# An antibody Fv against a Catellatospora CBM2 domain-containing protein

Target sequence, possibly a single domain of the protein: MISVRVRNTGTAPLAWTVRIQLPQGATVDGDWEADRSGQDGVWTFTPERGDLAPGASLTFGFIGRRGQGDFPVTCTVNGVACQAD

Starting Fv sequences: VH: EVQLVESGGGLVQPGGSLRLSCAASGLTISSYAMSWVRQAPGKGLEWVSVFDKYGTTTNADSVKGRFTISRDNSKNTLYLQMNSLRAEDTAVYYCARIGPTGSFDVWGQGTTVTVSS VL: DIQMTQSPSSLSASVGDRVTITCRASQSTNGLLNWYQQKPGKAPKLLIYAIYYLQSGVPSRFSGSGSGTDFTLTISSLQPEDFAIYYCQEFDKRTRMYTFGPGTKVDIK

In silico complex, binder last:
Amino acid sequence: MISVRVRNTGTAPLAWTVRIQLPQGATVDGDWEADRSGQDGVWTFTPERGDLAPGASLTFGFIGRRGQGDFPVTCTVNGVACQAD
Amino acid sequence: EVQLVESGGGLVQPGGSLRLSCAASGLTISSYAMSWVRQAPGKGLEWVSVFDKYGTTTNADSVKGRFTISRDNSKNTLYLQMNSLRAEDTAVYYCARIGPTGSFDVWGQGTTVTVSS
Amino acid sequence: DIQMTQSPSSLSASVGDRVTITCRASQSTNGLLNWYQQKPGKAPKLLIYAIYYLQSGVPSRFSGSGSGTDFTLTISSLQPEDFAIYYCQEFDKRTRMYTFGPGTKVDIK
């Protein structure tokens, strides 16, 4: 189970997009609190409902097989690298 | 200690109305999706209605147009307004909190609604 | 909407037995399948969420598996307190609707 927290530290509503590249052999078998799109190892997550309000946070998550190698290979929020937990 | 306490059940005639309440403690209900689930005597669980954390409501087809879920954040209380009641609405009604994966992770003890002439 | 079935509808088993309960959805679930235990006169209790994960305080003898439309709850060594009715439940995030299976009763043999 992987959880991703998106936080809007700005003063305007945030239209966030999280892009995650997974290692070879990894899958996404299910997800919640976000809309998922993309294909084989490269997944894009977007809000189910509107922009994230200033100061607000949202956590989405997914499950699946881990695959081989570093997890994730890349992760960005609106093109900016994610912070590792 | 998270707790949900239902109230407002009782005996009502067909065609009547009843409002159920669910008082929450140890959680802020506006932070979660909240739901009503019912169980008729000797039967399985049936989802009734949800009030999600964004304020959108969804009802099961069996109660659509007759039941209305609502929330009062200042009282930290969830409601179910039941109109045009029928015999098949007879059940124990549970209030439940919904986690992000759509699981019912906290339950009240239930309140009994009996619809009988 | 998603229809749920469970198999068997009831079973009898002895303490120490391995028990397997199957849940089937009419459409693929997006990993949003959960399992509950209910004892007479009590509210249901969440056992397993998101196919695999044990709720806090649930004994490790309970496990969940499955994918797509077919899911299994397993009790590796049945205990006296496990005699109950077990429900699966899915959430369809497209329609925002919830569906419970019809339940499986587990009785002492």

The site combined an acidic stretch of the target, D29 to D35, with nearby E48 and R49 and nonpolar surface at W32, M1 and I63. Binder residues are marked heavy or light, and numbering is sequential along each chain. All structures, gains and losses described here were computed rather than measured. Each trial modified the template, meaning the best design so far.

## The acidic stretch and target R49

Trial 1 made light K93V+R96N. Light K93 had formed a salt bridge with target D31 and a hydrogen bond to the target A34 backbone, while light R96 lay near the like-charged target R49. The variant was predicted to perform far worse than the template. It could not be placed reliably, but removing positive charge beside an acidic surface was a plausible cause.

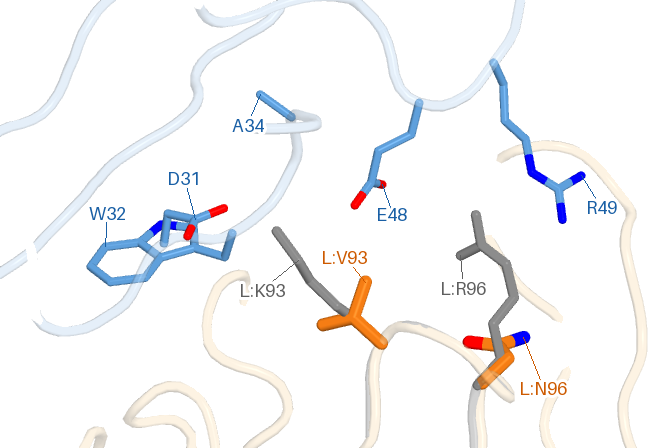
Light K93V+R96N overlaid on the template pose near target D31, A34 and R49, with old side chains gray, new ones orange and target residues blue. In every panel, a dashed line is a polar contact in that particular model; the description keeps to bonds found in a majority of the models.

Trial 2 made light N30Y+L32I. Light N30 had grazed target D29, G30, D31 and R36, and light L32 had rested on target W32. The modelled interface became weaker. No dependable pose emerged to explain why.

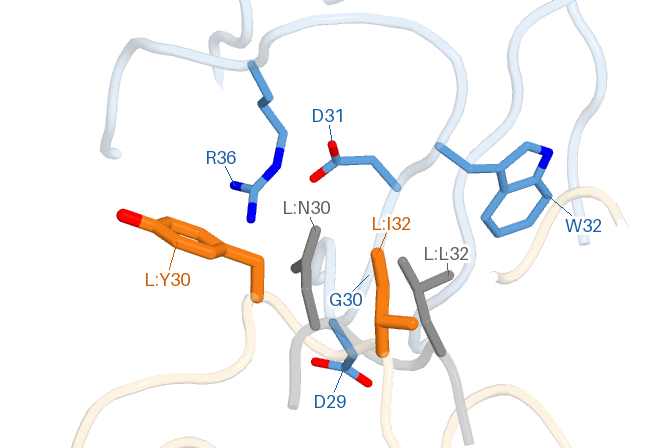
Light N30Y+L32I beside target D29 to W32 and R36.

Trial 3 combined heavy Y54R + light N30A, replacing a ring that lay against target R49 and the asparagine beside the acidic stretch. Predicted affinity fell sharply. The binding geometry was uncertain, though the new arginine may have repelled target R49.

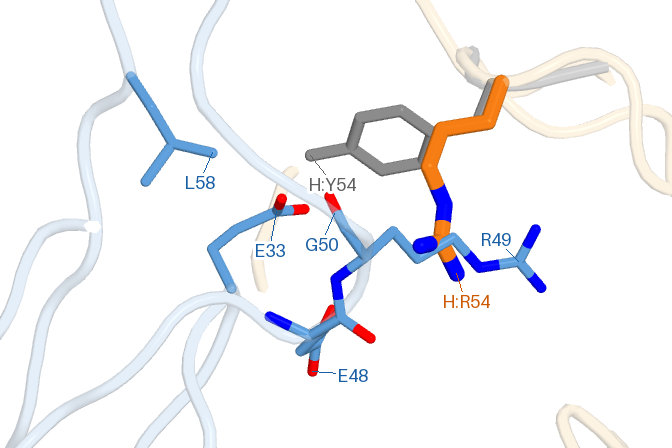
Heavy Y54R overlaid on the template pose near target E33, E48 and R49.

Trial 4, heavy Y54S + light K93Y, changed the same ring and the lysine paired with target D31. The Fv was expected to bind far more weakly. With no trustworthy pose, neither mutation could be singled out.

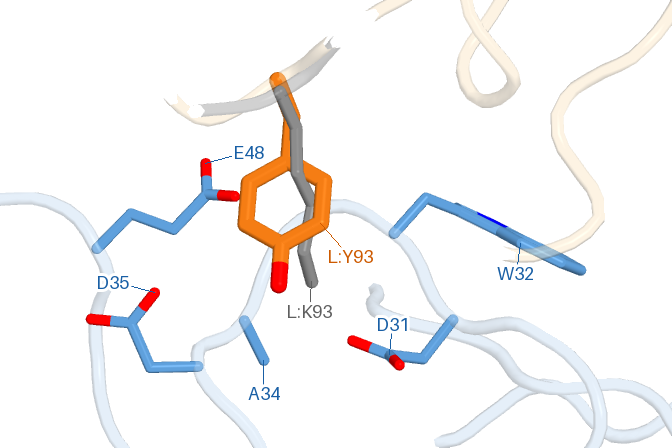
Light K93Y overlaid on the template pose near target D31, A34 and D35.

## The nonpolar surface and its polar borders

Trial 5 made light Y53L in CDR-L2, where the tyrosine had covered target M1 and I63 and hydrogen-bonded to the M1 backbone. The variant was predicted to outperform the template and replaced it. Leucine kept the packing without the hydrogen bond, suggesting that nonpolar fit mattered more here. Elsewhere, light K93 gained a salt bridge to target D35, and light Y49 left target M1.

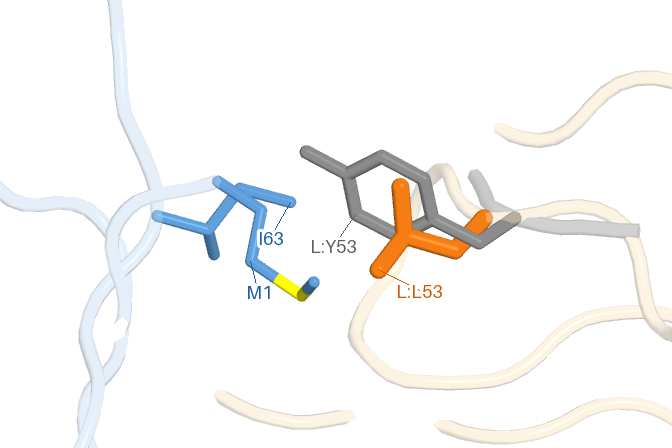
Light Y53L beside target M1 and I63.

Trial 6, heavy T101V + light I51G, altered residues lying against target W32 and D29, respectively. The computed interface became much weaker. No reliable pose was found; losing either the threonine hydroxyl or the isoleucine's bulk could have contributed.

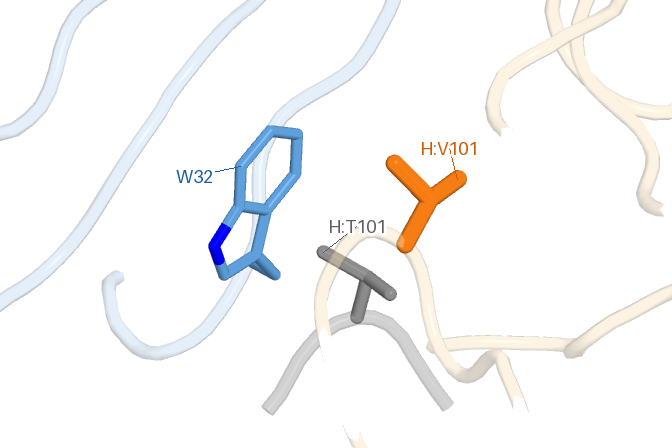
Heavy T101V beside target W32.

Trial 7 made light G31S+K93T. Light G31 had brushed target D29 and G30, while light K93 now paired with target D35 and E48 and bonded to the A34 backbone. Predicted affinity dropped steeply. The new contacts were unresolved, but a short, neutral threonine could hardly replace the lysine's salt bridges.

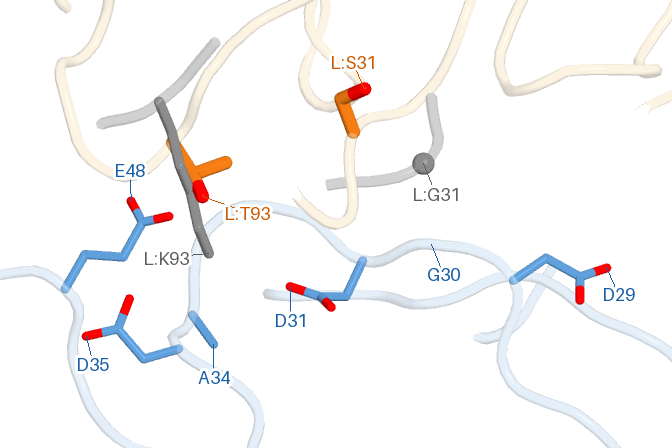
Light G31S+K93T near target D29, G30, A34, D35 and E48.

Trial 8 made light Y52E+L53F. Light Y52 had hydrogen-bonded to target D29 and leaned on I63, and light L53 had covered target M1 and I63. The Fv was predicted to bind more weakly. Phenylalanine kept the packing, but glutamate made no lasting contact, perhaps repelled by target D29. Light K93 also lost its bridges to target D35 and E48.

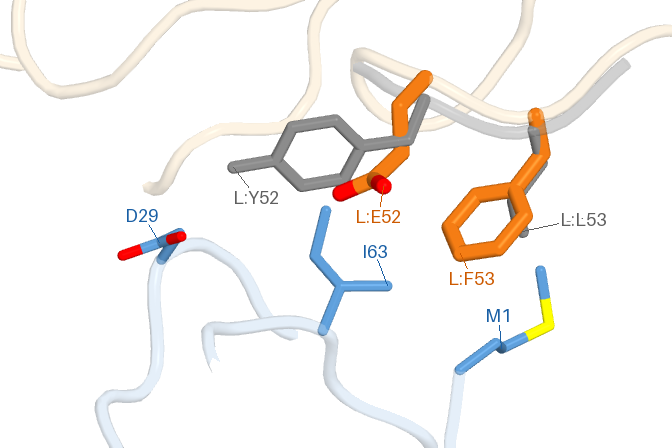
Light Y52E+L53F beside target M1, D29 and I63.

Trial 9, heavy K53V + light L53Y, replaced the lysine paired with target E33 and restored tyrosine over target M1 and I63. In the model, the variant fared far worse than the template. Its placement was uncertain; reversing trial 5 probably contributed, and the lost charge may have too.

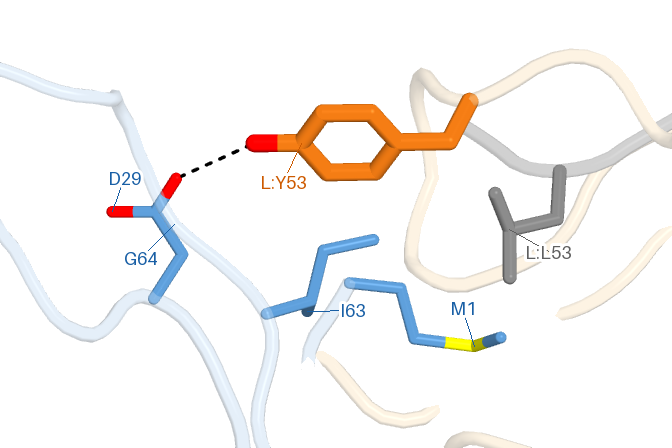
Light L53Y near target M1, D29 and I63.

Trial 10 combined heavy D52M + light G31N. The aspartate had formed a salt bridge with target R49, and the glycine had skimmed target D29 and G30. The predicted interface weakened greatly. Without a credible pose, a lost ion pair and crowding at light 31 both remained possible causes.

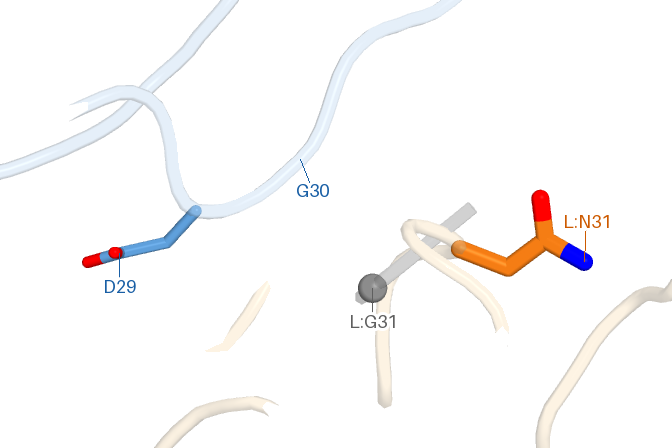
Light G31N beside target D29 and G30.

Trial 11, light G31W+K93V, changed that glycine again, along with the lysine contacting target A34, D35 and E48. Computed affinity fell a long way. No arrangement could be trusted, but added bulk and lost positive charge were both plausible liabilities.

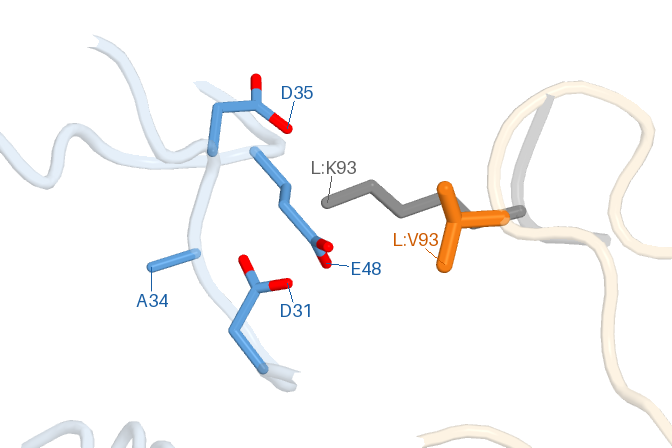
Light K93V overlaid on the template pose near target D31, A34, D35 and E48.

## CDR-H3 and the loops around target D29 to E33

Trial 12 combined heavy G102H + light N30G. Heavy G102 had made no stable contact, while light N30 now hydrogen-bonded to the target D31 backbone through both main chain and side chain. The Fv was predicted to bind more strongly and became the template. Glycine kept the main-chain bond, and histidine just reached target E33. Light R96 gained a salt bridge with target E48, while light K93 lost its bridge to target D35. Glycine may have eased the backbone pairing, but neither mutation was tested alone.

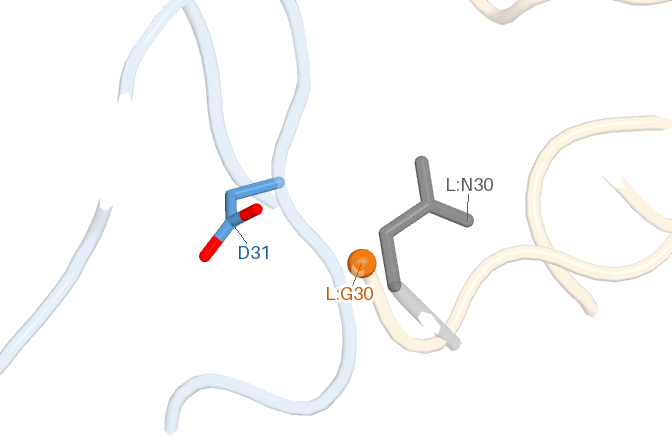
Light N30G beside target D31.

Trial 13 made heavy P100N + light L32V. The proline had grazed target W32 and E33, and the leucine had pressed against target G30 and W32. The variant's predicted performance was worse than the template's. Those contacts persisted and others appeared, including a hydrogen bond from heavy H102 to target E33, so the contacts did not explain the loss.

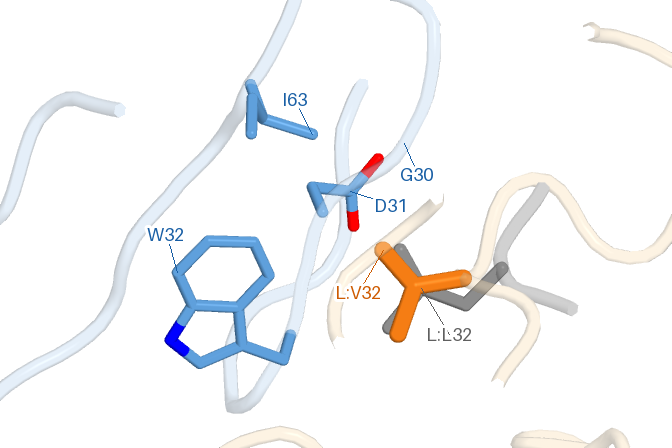
Light L32V near target G30, D31 and W32.

Trial 14, heavy P100I + light L53D, changed the same proline and the leucine over target M1 and I63. The modelled interface weakened. Isoleucine settled against target W32, E33 and T59, but aspartate scarcely reached target M1 and I63. Placing a charge at that nonpolar patch may have outweighed the added packing.

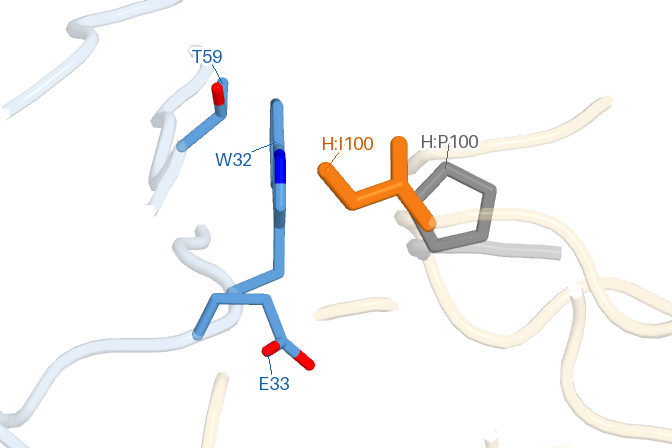
Heavy P100I beside target W32, E33 and T59.

Trial 15 made light G30K, at the glycine whose backbone paired with that of target D31. Predicted affinity fell sharply. Lysine bonded instead to the target R36 backbone, and heavy H102 gained a hydrogen bond to target E33. Despite the acidic surroundings, a long, positive side chain seemed to suit this loop position poorly.

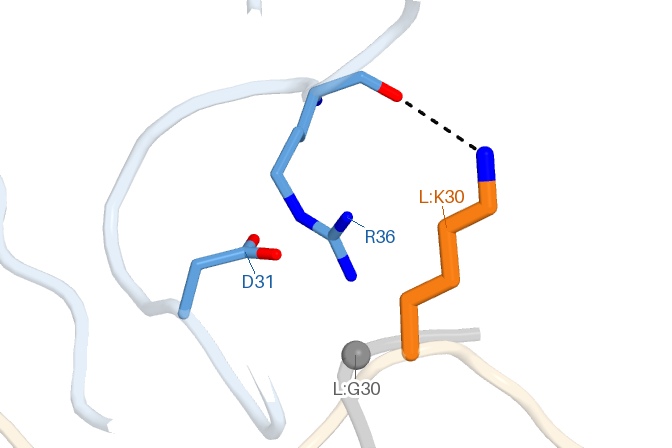
Light G30K beside target D31 and R36.

Trial 16 made heavy A33N+G99Q, at CDR-H1 and CDR-H3 positions with no persistent target contact. The Fv was expected to bind more strongly, and it became the template. Neither new residue engaged the target steadily, so the contacts offered no explanation; an effect on loop shape was possible.

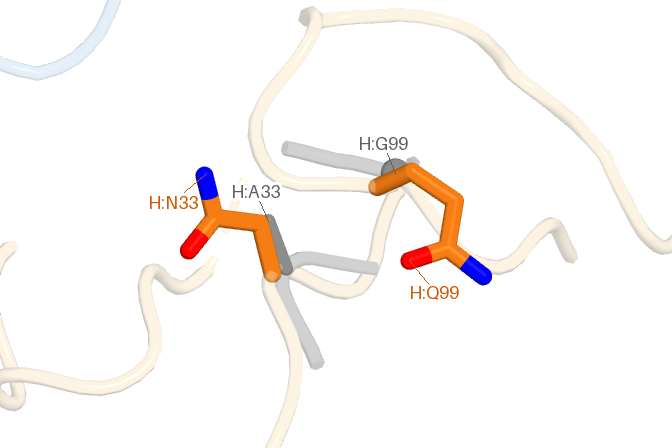
Heavy A33N+G99Q, with no target residue close enough to be drawn.

Trial 17 made light Y52L, at the tyrosine that bonded to target D29 and lay against I63. The variant was computed to perform far worse than the template. Leucine kept the packing but lost the hydrogen bond, and new contacts from heavy K53 and P100 to target E33 did not compensate. The hydroxyl-bearing ring probably mattered, although the contacts did not explain why its removal in trial 8 accompanied a smaller loss.

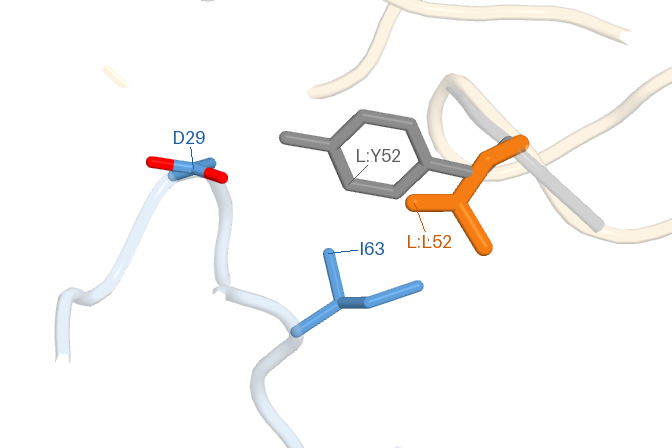
Light Y52L beside target D29 and I63.

Trial 18, heavy Y54F + light G30K, altered the ring against target R49 and the glycine paired with target D31. The predicted interface became much weaker. Both contacts survived, though light L32 lost its packing against target G30. Given trial 15, lysine was the likelier cause, perhaps through loop strain, since the backbone bond held here.

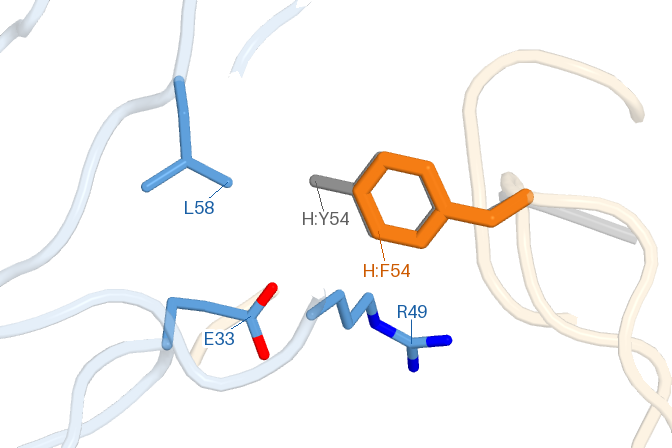
Heavy Y54F near target E33, R49 and L58.

## The interface as a whole

The best design came from trial 16 and carried heavy A33N+G99Q+G102H and light N30G+Y53L. It was predicted to bind far better than the starting Fv, with moderate confidence in the modelled interface.

Final sequences: VH: EVQLVESGGGLVQPGGSLRLSCAASGLTISSYNMSWVRQAPGKGLEWVSVFDKYGTTTNADSVKGRFTISRDNSKNTLYLQMNSLRAEDTAVYYCARIQPTHSFDVWGQGTTVTVSS VL: DIQMTQSPSSLSASVGDRVTITCRASQSTGGLLNWYQQKPGKAPKLLIYAIYLLQSGVPSRFSGSGSGTDFTLTISSLQPEDFAIYYCQEFDKRTRMYTFGPGTKVDIK

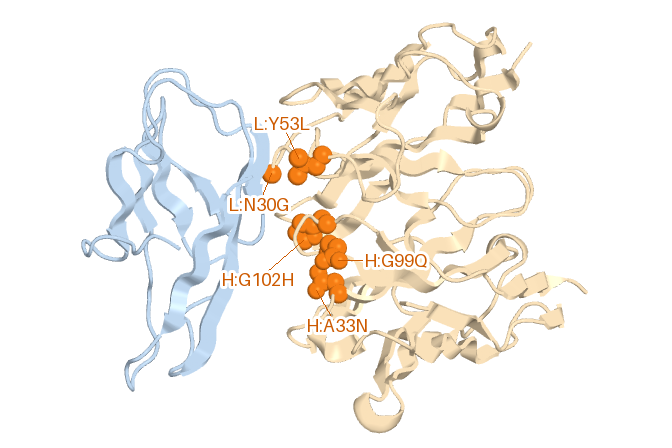
The final complex, with the target pale blue, the binder pale orange and side chains that differ from the start as orange spheres.

Along the target's acidic stretch, the predictions favored lysine at light 93 for target D31 and A34, glycine at light 30 for backbone pairing with target D31, and tyrosine at light 52 for target D29 and I63. They favored leucine at light 53 over target M1 and I63. The best model also kept light L32 and heavy T101 against target W32, light I51 against target D29, heavy D52 and Y54 at target R49, and light R96 paired with target E48.

The clearest changes to avoid were lysine at light 30 and leucine at light 52. On the less direct evidence of paired mutations, the predictions also disfavored replacing light K93, enlarging light G31, and placing acidic side chains at light 52 or 53.